Scientist: The target is the bacterial flagellar protein FliL: MRHIAQRLVFVVAALAPCWPAAVPARAEDAPKAKKAPEHKITQSKSYSSVDPIYTTIVADNRAAGMLMVGVGLDVPDDKLHAEVDRSMPVLRDAYVRNLMAFTANAVRTDEQPDVAMIADRLQAVTDRALKRKGARVLLAQVAIQVK

The starting minibinder is: EVYRFNSVDEAIEAIKEKFPDVNFDEEELRELLSELVKVSGSGTFEVELPNYDGDAPVTIRVGNNILYFYLDSDNNFIPPPEEQREKLLEFFKQ

A model of the two together, with the target as the first chain:
């Protein structure tokens, strides 16, 4: 649709602030000298786990497979984190509706799903539901079982 | 490009060689892959490594079970929480 060009510009427009190249280079200044195992983001107090979302992949009016999307939220601000945890059923319901639509229109068992689009869609849903930014969507996994 | 492996250790070493700038917990990835192979009932699996940078995931395929690895914006592998890992393995057992 007409949004394909806008989507490509949005993905490529991550270059507009020269952000992607500069951020990795700036992160290189952060010391990685400590080789001890780091605490995983999924064990951080800022992390909220979302129950996995399952959708059916349909081809030719048949269930061709199942999609599973594991989602988490990194929410460094304590007040927002408490709001996220209280809003979890609403957030998850919005994710389910979004992923059902995405699956019906864009997922096939013989193609790699567009995982960047999944992440972008769920981030937009999150920001819209919370009416602010600050809860970062992290995809824990995307899995397909072919039937 | 698709690579086929008969052992989890061989796959881990290949991922480390092809993605030297990716941060991941090797022991945790090894454990996850070992469980995936076990529940899928296959002694072999395929790994598809992307040919270029960007947001393309690493794909693990064992039979009809396909898992896509993710990197966050800082090139860290984000392993599933223990609860989600159990649900993933149950999902694949069907």
């Amino acid at each position: 649709m007409r949004h394909i060009a806008q989507r490509l510009v949005f993905v490529v427009a991550a270059l507009a602030p020269c952000w992607p190249a500069a951020v990795p280079a700036r992160a290189e200044d952060a010391p990685k000298a400590k080789k001890a195992p780091e605490h995983k983001i999924t064990q951080s107090k800022s992390y909220s786990s979302v129950d996995p979302i399952y959708t059916t992949i349909v081809a030719d009016n048949r269930a061709a497979g199942m999609l599973m999307v594991g989602v988490g939220l990194d929410v460094p601000d304590d007040k927002l984190h408490a709001e996220v945890d209280r809003s979890m059923p609403v957030l998850r319901d919005a994710y389910v509706r979004n992923l059902m639509a995405f699956t019906a229109n864009a997922v096939r068992t013989d193609e790699q799903p567009d995982v960047a689009m999944i992440a972008d869609r769920l981030q937009a849903v999150t920001d819209r539901a919370l009416k602010r930014k600050g809860a970062r969507v992290l995809l824990a996994q995307v899995a397909i079982q072919v039937k | 490009e698709v690579y086929r492996f008969n052992s989890v250790d061989e796959a881990i070493e290949a991922i480390k060689e092809k993605f030297p700038d990716v941060n991941f917990d090797e022991e945790e990835l090894r454990e996850l892959l070992s469980e995936l192979v076990k529940v899928s009932g296959s002694g072999t699996f395929e790994v598809e490594l992307p040919n270029y940078d960007g947001d393309a995931p690493v794909t693990i395929r064992v039979g009809n079970n396909i898992l896509y690895f993710y990197l966050d914006s800082d090139n860290n592998f984000i392993p599933p929480p223990e609860e989600q890992r159990e649900k993933l393995l149950e999902f694949f057992k069907q």

Colleague: Every structure and change in binding described here is predicted, not measured.

Scientist: The first step is Gln94→Asn, at the binder's last residue, which grazes target Gln145. What happens?

Colleague: The modelled interface is essentially unchanged. Asn94 makes the same faint contact, so side-chain length probably matters little here. The starting design remains our template, the best design so far, on which each step builds.

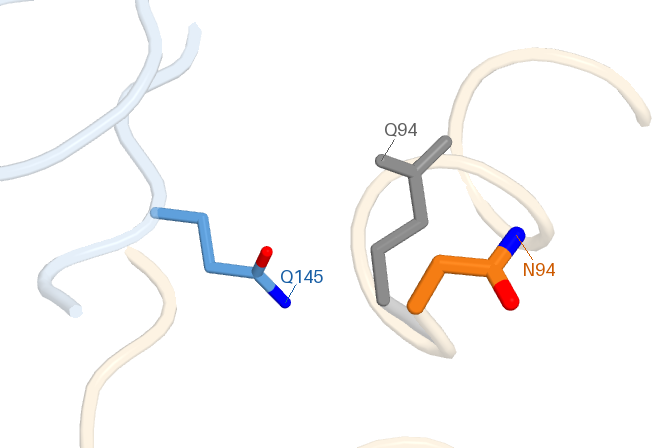
Gln94→Asn beside target Gln145, with the old side chain gray, the new one orange and target residues blue. Only one of the repeated predictions is pictured each time, with dashes for its possible hydrogen bonds; the discussion ignores those that don't recur across predictions.

Scientist: Binder Phe92, in the third helix, rests against target Ala143 and has a backbone hydrogen bond to Gln145. What about Phe92→Tyr?

Colleague: The modelled interface deteriorates. Tyr92 keeps those contacts, but the binder moves, losing others with target Gln112, Ile144 and Gln145. The added hydroxyl may be hard to accommodate in this nonpolar spot.

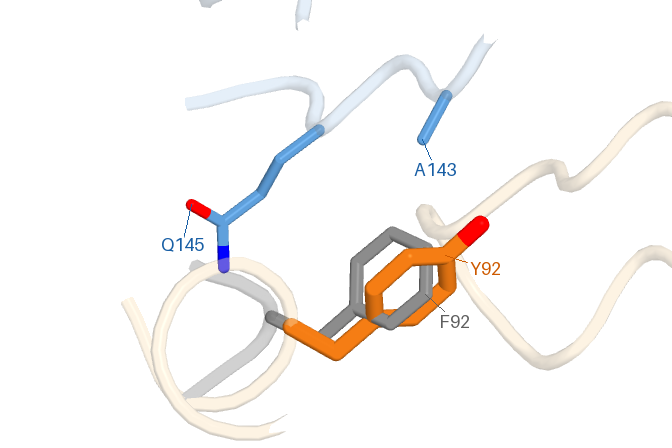
Phe92→Tyr with target Ala143 and Gln145.

Scientist: And Pro81→Met, in a binder loop lying against target Thr42?

Colleague: The modelled interface holds level. Methionine also reaches target Tyr47, but binder Gln84 loses its hydrogen bond to target Ser49, so gain and loss may cancel.

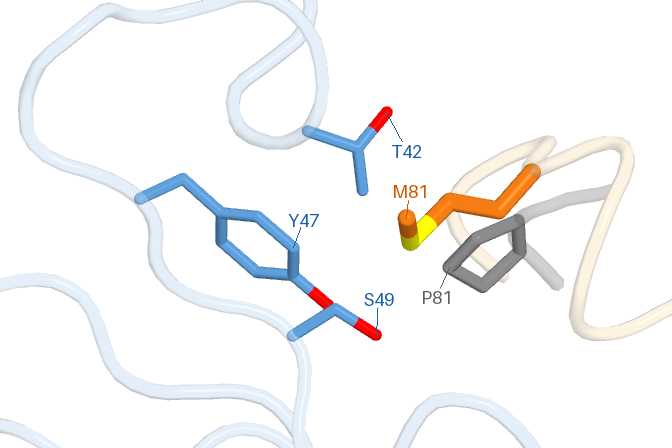
Pro81→Met with target Thr42, Tyr47 and Ser49.

Scientist: Binder Asn75 sits in a loop without lasting target contact. What does Asn75→Glu do?

Colleague: It improves the modelled interface and joins the template. Glu75 has no stable partner either. Elsewhere, binder Phe91 gains contact with target Leu67 while binder Pro57 leaves target Gln112, which doesn't clearly explain the improvement.

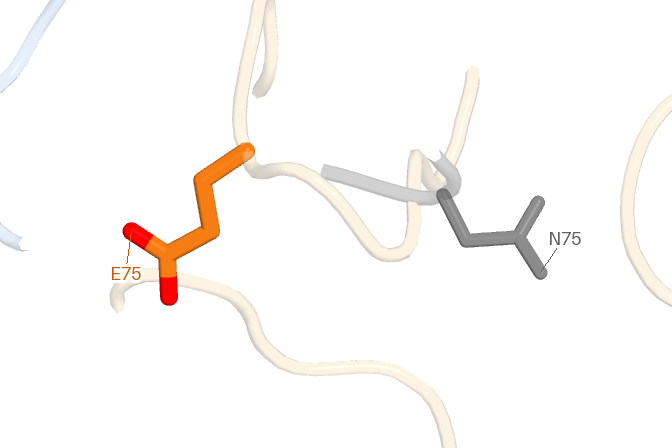
Asn75→Glu, with no target residue near enough to draw.

Scientist: Leu67, on the binder's fourth strand, leans on target Gln141. How does Leu67→Phe fare?

Colleague: The modelled interface deteriorates. The ring still meets Gln141, so the contacts offer no explanation.

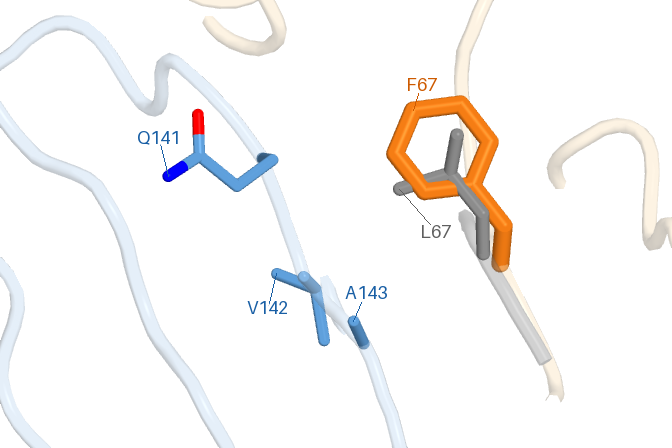
Leu67→Phe with target Gln141, Val142 and Ala143.

Scientist: What about Phe92→Leu, replacing the binder ring beside target Ala143?

Colleague: Here the modelled interface deteriorates too. Leucine hardly reaches Ala143, and binder Asn64 and Asn65 lose their hydrogen bonds to target Val146 and Gln145. The ring probably helps seat the binder along this end of the target strand.

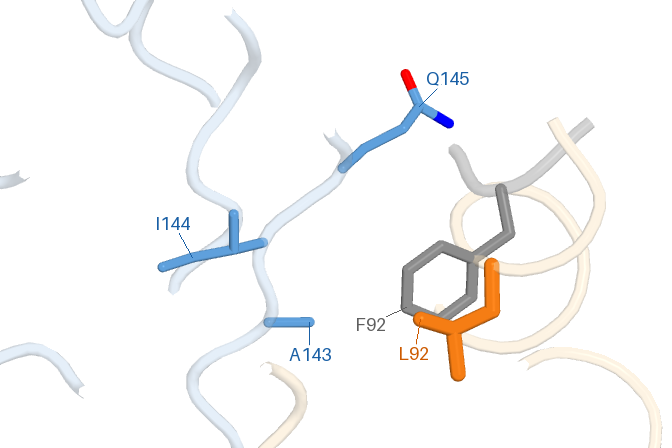
Phe92→Leu with target Ala143, Ile144 and Gln145.

Scientist: Next comes Leu67→Tyr/Phe77→Glu. Binder Leu67 touches target Gln141, while Phe77, in a binder loop, has no regular target partner.

Colleague: The modelled interface comes out much the same, so neither is kept. Tyr67 only skims target Gln141 and Val142, whereas Glu77 meets target Lys40 and hydrogen-bonds to Thr42. One mutation may offset the other, though their effects can't be separated.

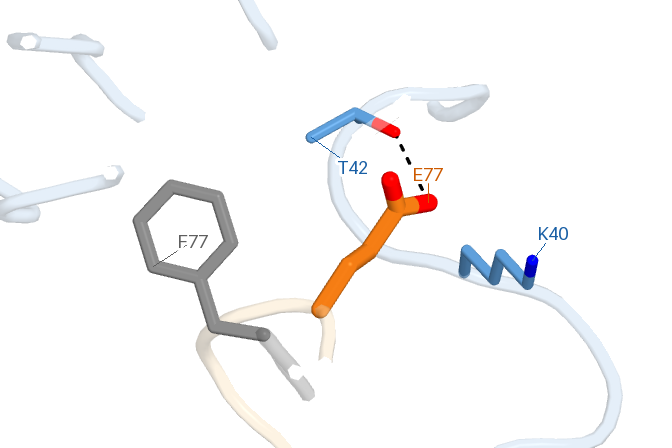
Phe77→Glu with target Lys40 and Thr42.

Scientist: And Tyr68→Pro/Phe77→Tyr? Binder Tyr68 touches target Gln112, Pro113, Val142 and Ile144, and pairs its backbone with Val142; Phe77 is unengaged.

Colleague: The modelled interface deteriorates sharply. Pro68 lies against target Val115, Leu139 and Gln141, Tyr77 finds no partner, and binder Asn64 pairs with target Ile144 instead of Val146. Proline has no backbone NH to donate, so it probably disrupts the strand pairing, although this step doesn't isolate it.

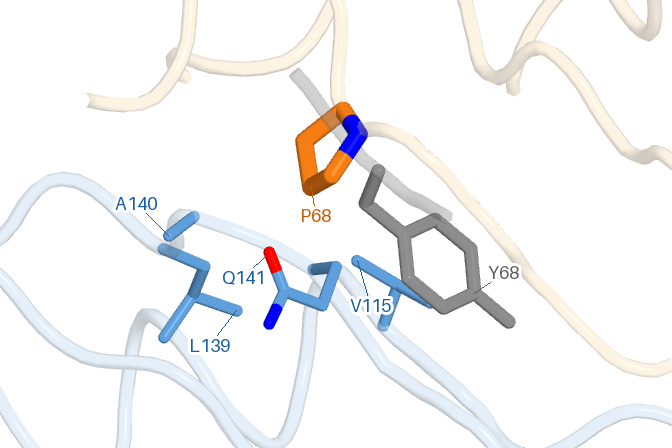
Tyr68→Pro with target Val115, Leu139, Ala140 and Gln141.

Scientist: Binder Ile66 meets target Ile144 through both side-chain packing and backbone hydrogen bonding. What follows from Ile66→Ser?

Colleague: Little changes overall for the modelled interface. Serine gives up the packing, and binder Phe92 loses its bond to target Gln145, but the pairing with Ile144 survives. The backbone seems to matter more than the side chain here.

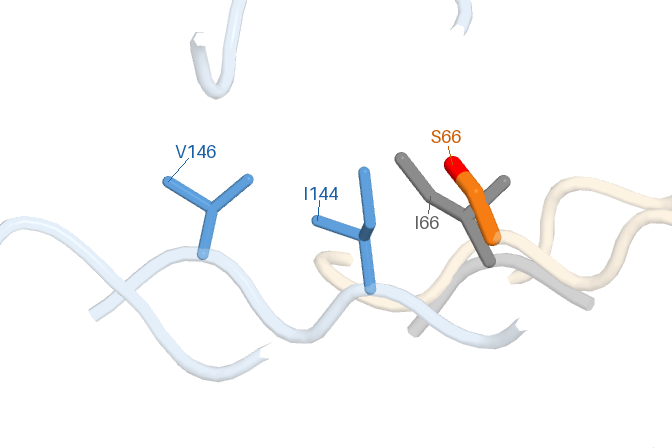
Ile66→Ser with target Ile144 and Val146.

Scientist: And Ile66→Phe, at that same contact with target Ile144?

Colleague: The modelled interface deteriorates greatly. Phe66 retains the packing and pairing, but the binder is displaced, and its Asn64 and Asn65 let go of target Val146 and Gln145. Since serine is tolerated, excess bulk is the likely cause.

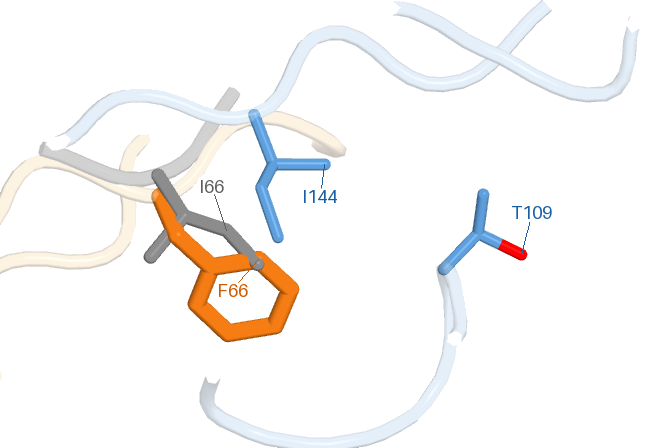
Ile66→Phe with target Thr109 and Ile144.

Scientist: Phe91, in the binder's third helix, touches target Tyr54, Met66, Leu67, Met68, Ala143, Ile144 and Gln145. What does Phe91→Ser give?

Colleague: The modelled interface deteriorates severely, and the binder can no longer be placed reliably. A small polar side chain presumably cannot cover this largely hydrophobic patch, suggesting that the ring is an anchor.

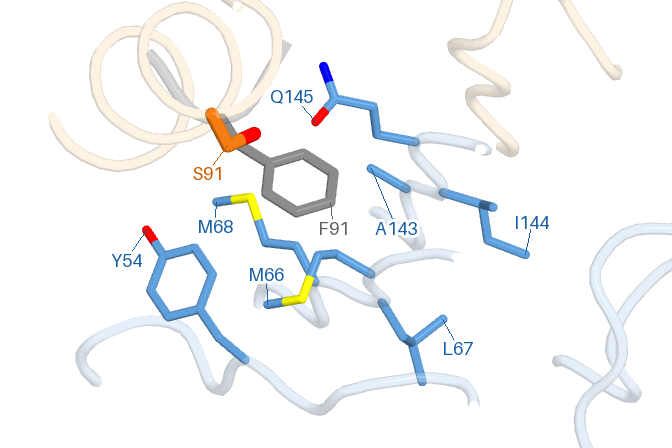
Phe91→Ser overlaid on the template's position, with target Tyr54, Met66, Leu67, Met68 and Ala143 to Gln145.

Scientist: Now Asp25→Gln/Tyr68→Phe. Binder Asp25, in a loop, forms a salt bridge with target Lys40, and Tyr68 contacts target Gln112, Pro113, Val142 and Ile144.

Colleague: The modelled interface is about as good as before, and the template stays. Gln25 merely brushes target Pro37, while Phe68 preserves tyrosine's contacts, backbone pairing included. Neither the salt bridge nor the hydroxyl appears essential.

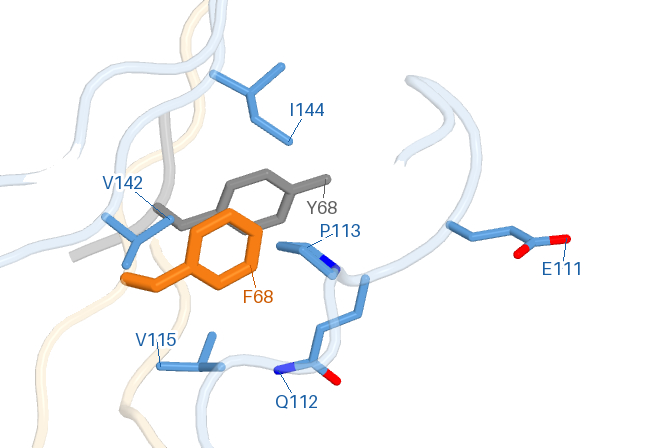
Tyr68→Phe with target Gln112, Pro113, Val115, Val142 and Ile144.

Scientist: What about Tyr68→Ile/Phe69→Arg? That changes the same tyrosine and its binder strand neighbour, which lightly touches target Ala140.

Colleague: The modelled interface improves, and both mutations enter the template. Ile68 keeps the backbone pairing and nestles against target Pro113, Val115 and Val142; Arg69 grazes Ala140 and Gln141. The binder resettles: its Asn76 and Ile78 pair with the backbone of target Leu139, and its Thr59 bonds to target Gln112, although its Glu28 loses a salt bridge to target Lys40. Isoleucine suits strands and nonpolar surroundings, and the extended pairing may explain the gain, but neither mutation can be credited alone.

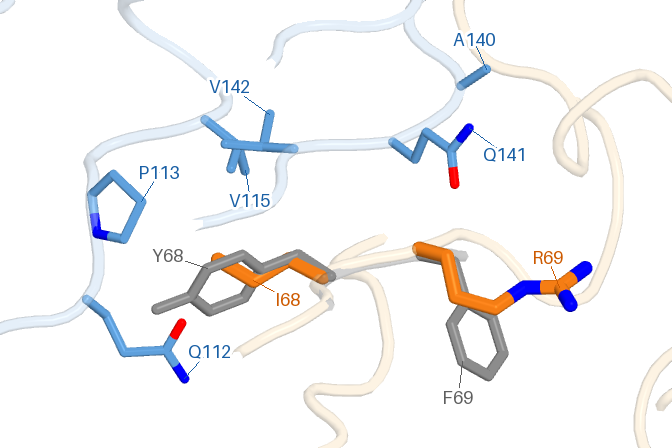
Tyr68→Ile/Phe69→Arg with target Gln112, Pro113, Val115 and Ala140 to Val142.

Scientist: In the binder's loops, Phe19 skims target Ile4 and Phe24 has no consistent target contact. How does Phe19→Tyr/Phe24→Lys do?

Colleague: The modelled interface deteriorates. Tyr19 has no lasting partner, Lys24 just reaches target Glu38, and binder Gln84 loses a hydrogen bond to target Gln141. The phenylalanines might support the binder's own fold, but that is conjecture.

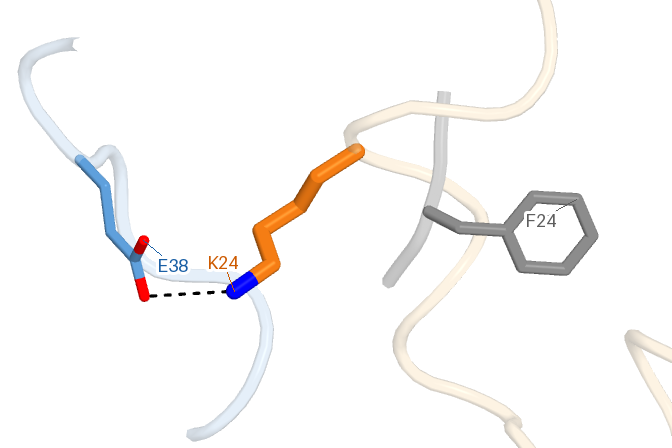
Phe24→Lys with target Glu38.

Scientist: And Asp53→Pro, in a binder loop that brushes target Met1?

Colleague: The modelled interface stays level. Proline loses that faint contact, which probably contributes little.

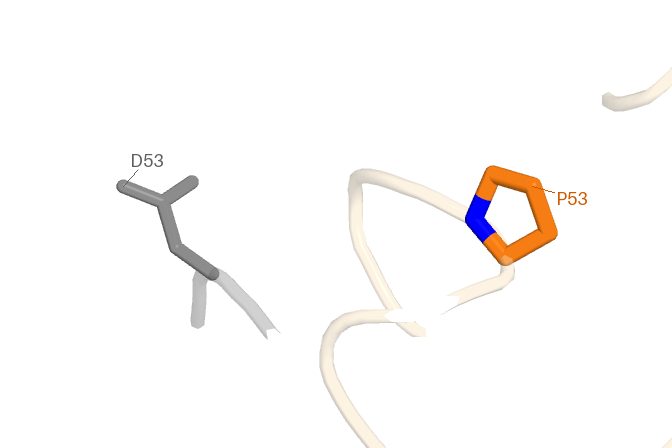
Asp53→Pro, with no target residue within drawing range.

Scientist: Lys18, in the binder's first helix, makes no sustained contact with the target. Does Lys18→Arg matter?

Colleague: It leaves the modelled interface much as it is. Arginine keeps the positive charge and is likewise unengaged, which is presumably why.

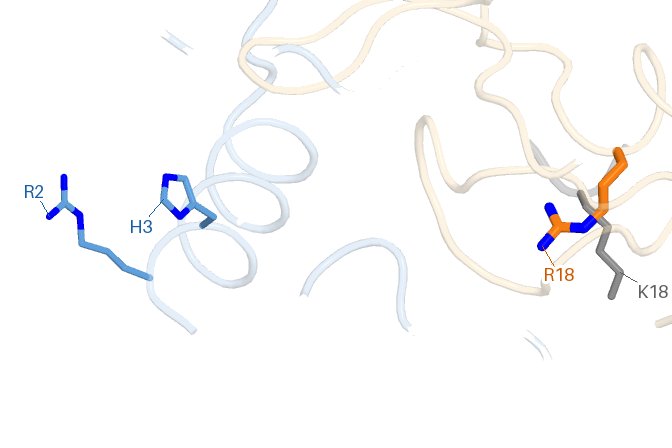
Lys18→Arg with target Arg2 and His3.

Scientist: What does Phe92→Leu do in the current template, where binder Phe92 still meets target Ala143 and Gln145?

Colleague: The modelled interface deteriorates steeply. Leucine only grazes those residues, binder Asn64 separates from target Val146, and binder Thr59 loses its bond to target Gln112. Hydrophobicity alone seems insufficient without phenylalanine's shape.

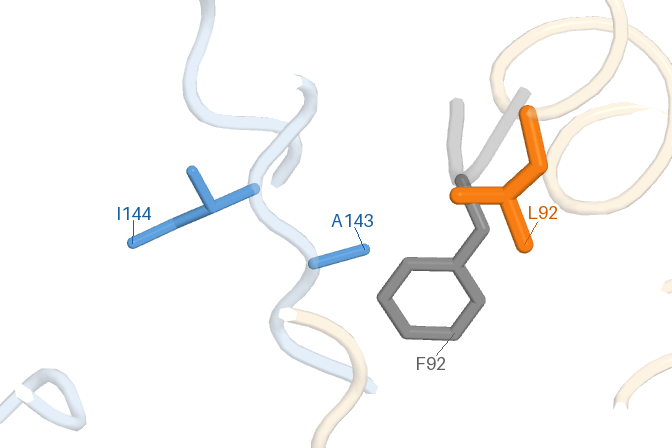
Phe92→Leu with target Ala143 and Ile144.

Scientist: Tyr52, in a binder loop, lies against target Met1 and pairs with its backbone. What about Tyr52→Val?

Colleague: There is no real change in how the modelled interface fares. Valine releases Met1, while binder Glu83 gains a hydrogen bond to target Ser49. The contact with the target's tip looks dispensable.

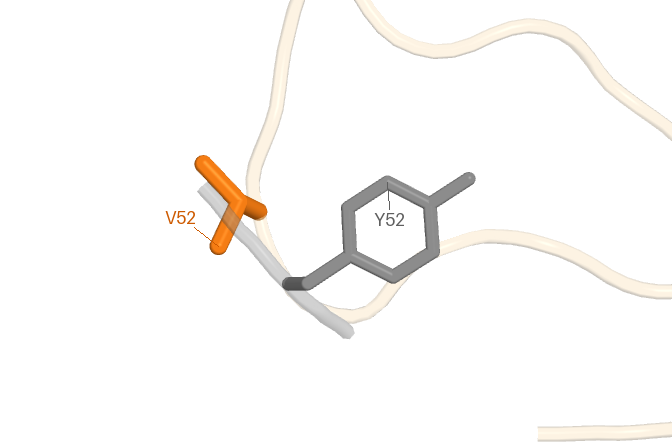
Tyr52→Val, with no target residue close enough to show.

Scientist: Which design is best overall?

Colleague: The template carrying Tyr68→Ile/Phe69→Arg/Asn75→Glu. Its interface is confidently modelled, and its predicted binding is far better than the starting design's: EVYRFNSVDEAIEAIKEKFPDVNFDEEELRELLSELVKVSGSGTFEVELPNYDGDAPVTIRVGNNILIRYLDSDENFIPPPEEQREKLLEFFKQ

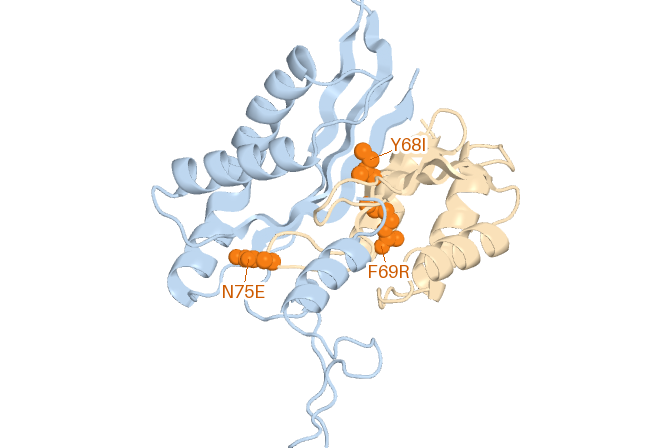
The final complex, with the target pale blue, the binder pale orange and the mutated side chains as orange spheres.

Scientist: So what does this target want from a binder?

Colleague: The predictions favor backbone pairing along the target strand from Leu139 to Val146, supplied by binder Asn64, Ile66, Ile68, Asn76 and Ile78. On the binder, position 66 accepts isoleucine or serine, leucine serves at 67, and 68 suits a hydrophobic residue that preserves pairing, with isoleucine alongside Arg69 faring best. They also favor binder Phe91 over the patch around target Tyr54, Met66 and Met68, and binder Phe92 against target Ala143. Binder Glu75 helps for unclear reasons, while most peripheral mutations make little difference.

The predictions argue against proline in the binder's pairing strand, phenylalanine at 66 or 67, a small polar residue at 91, tyrosine or leucine at 92, and the combination Phe19→Tyr/Phe24→Lys.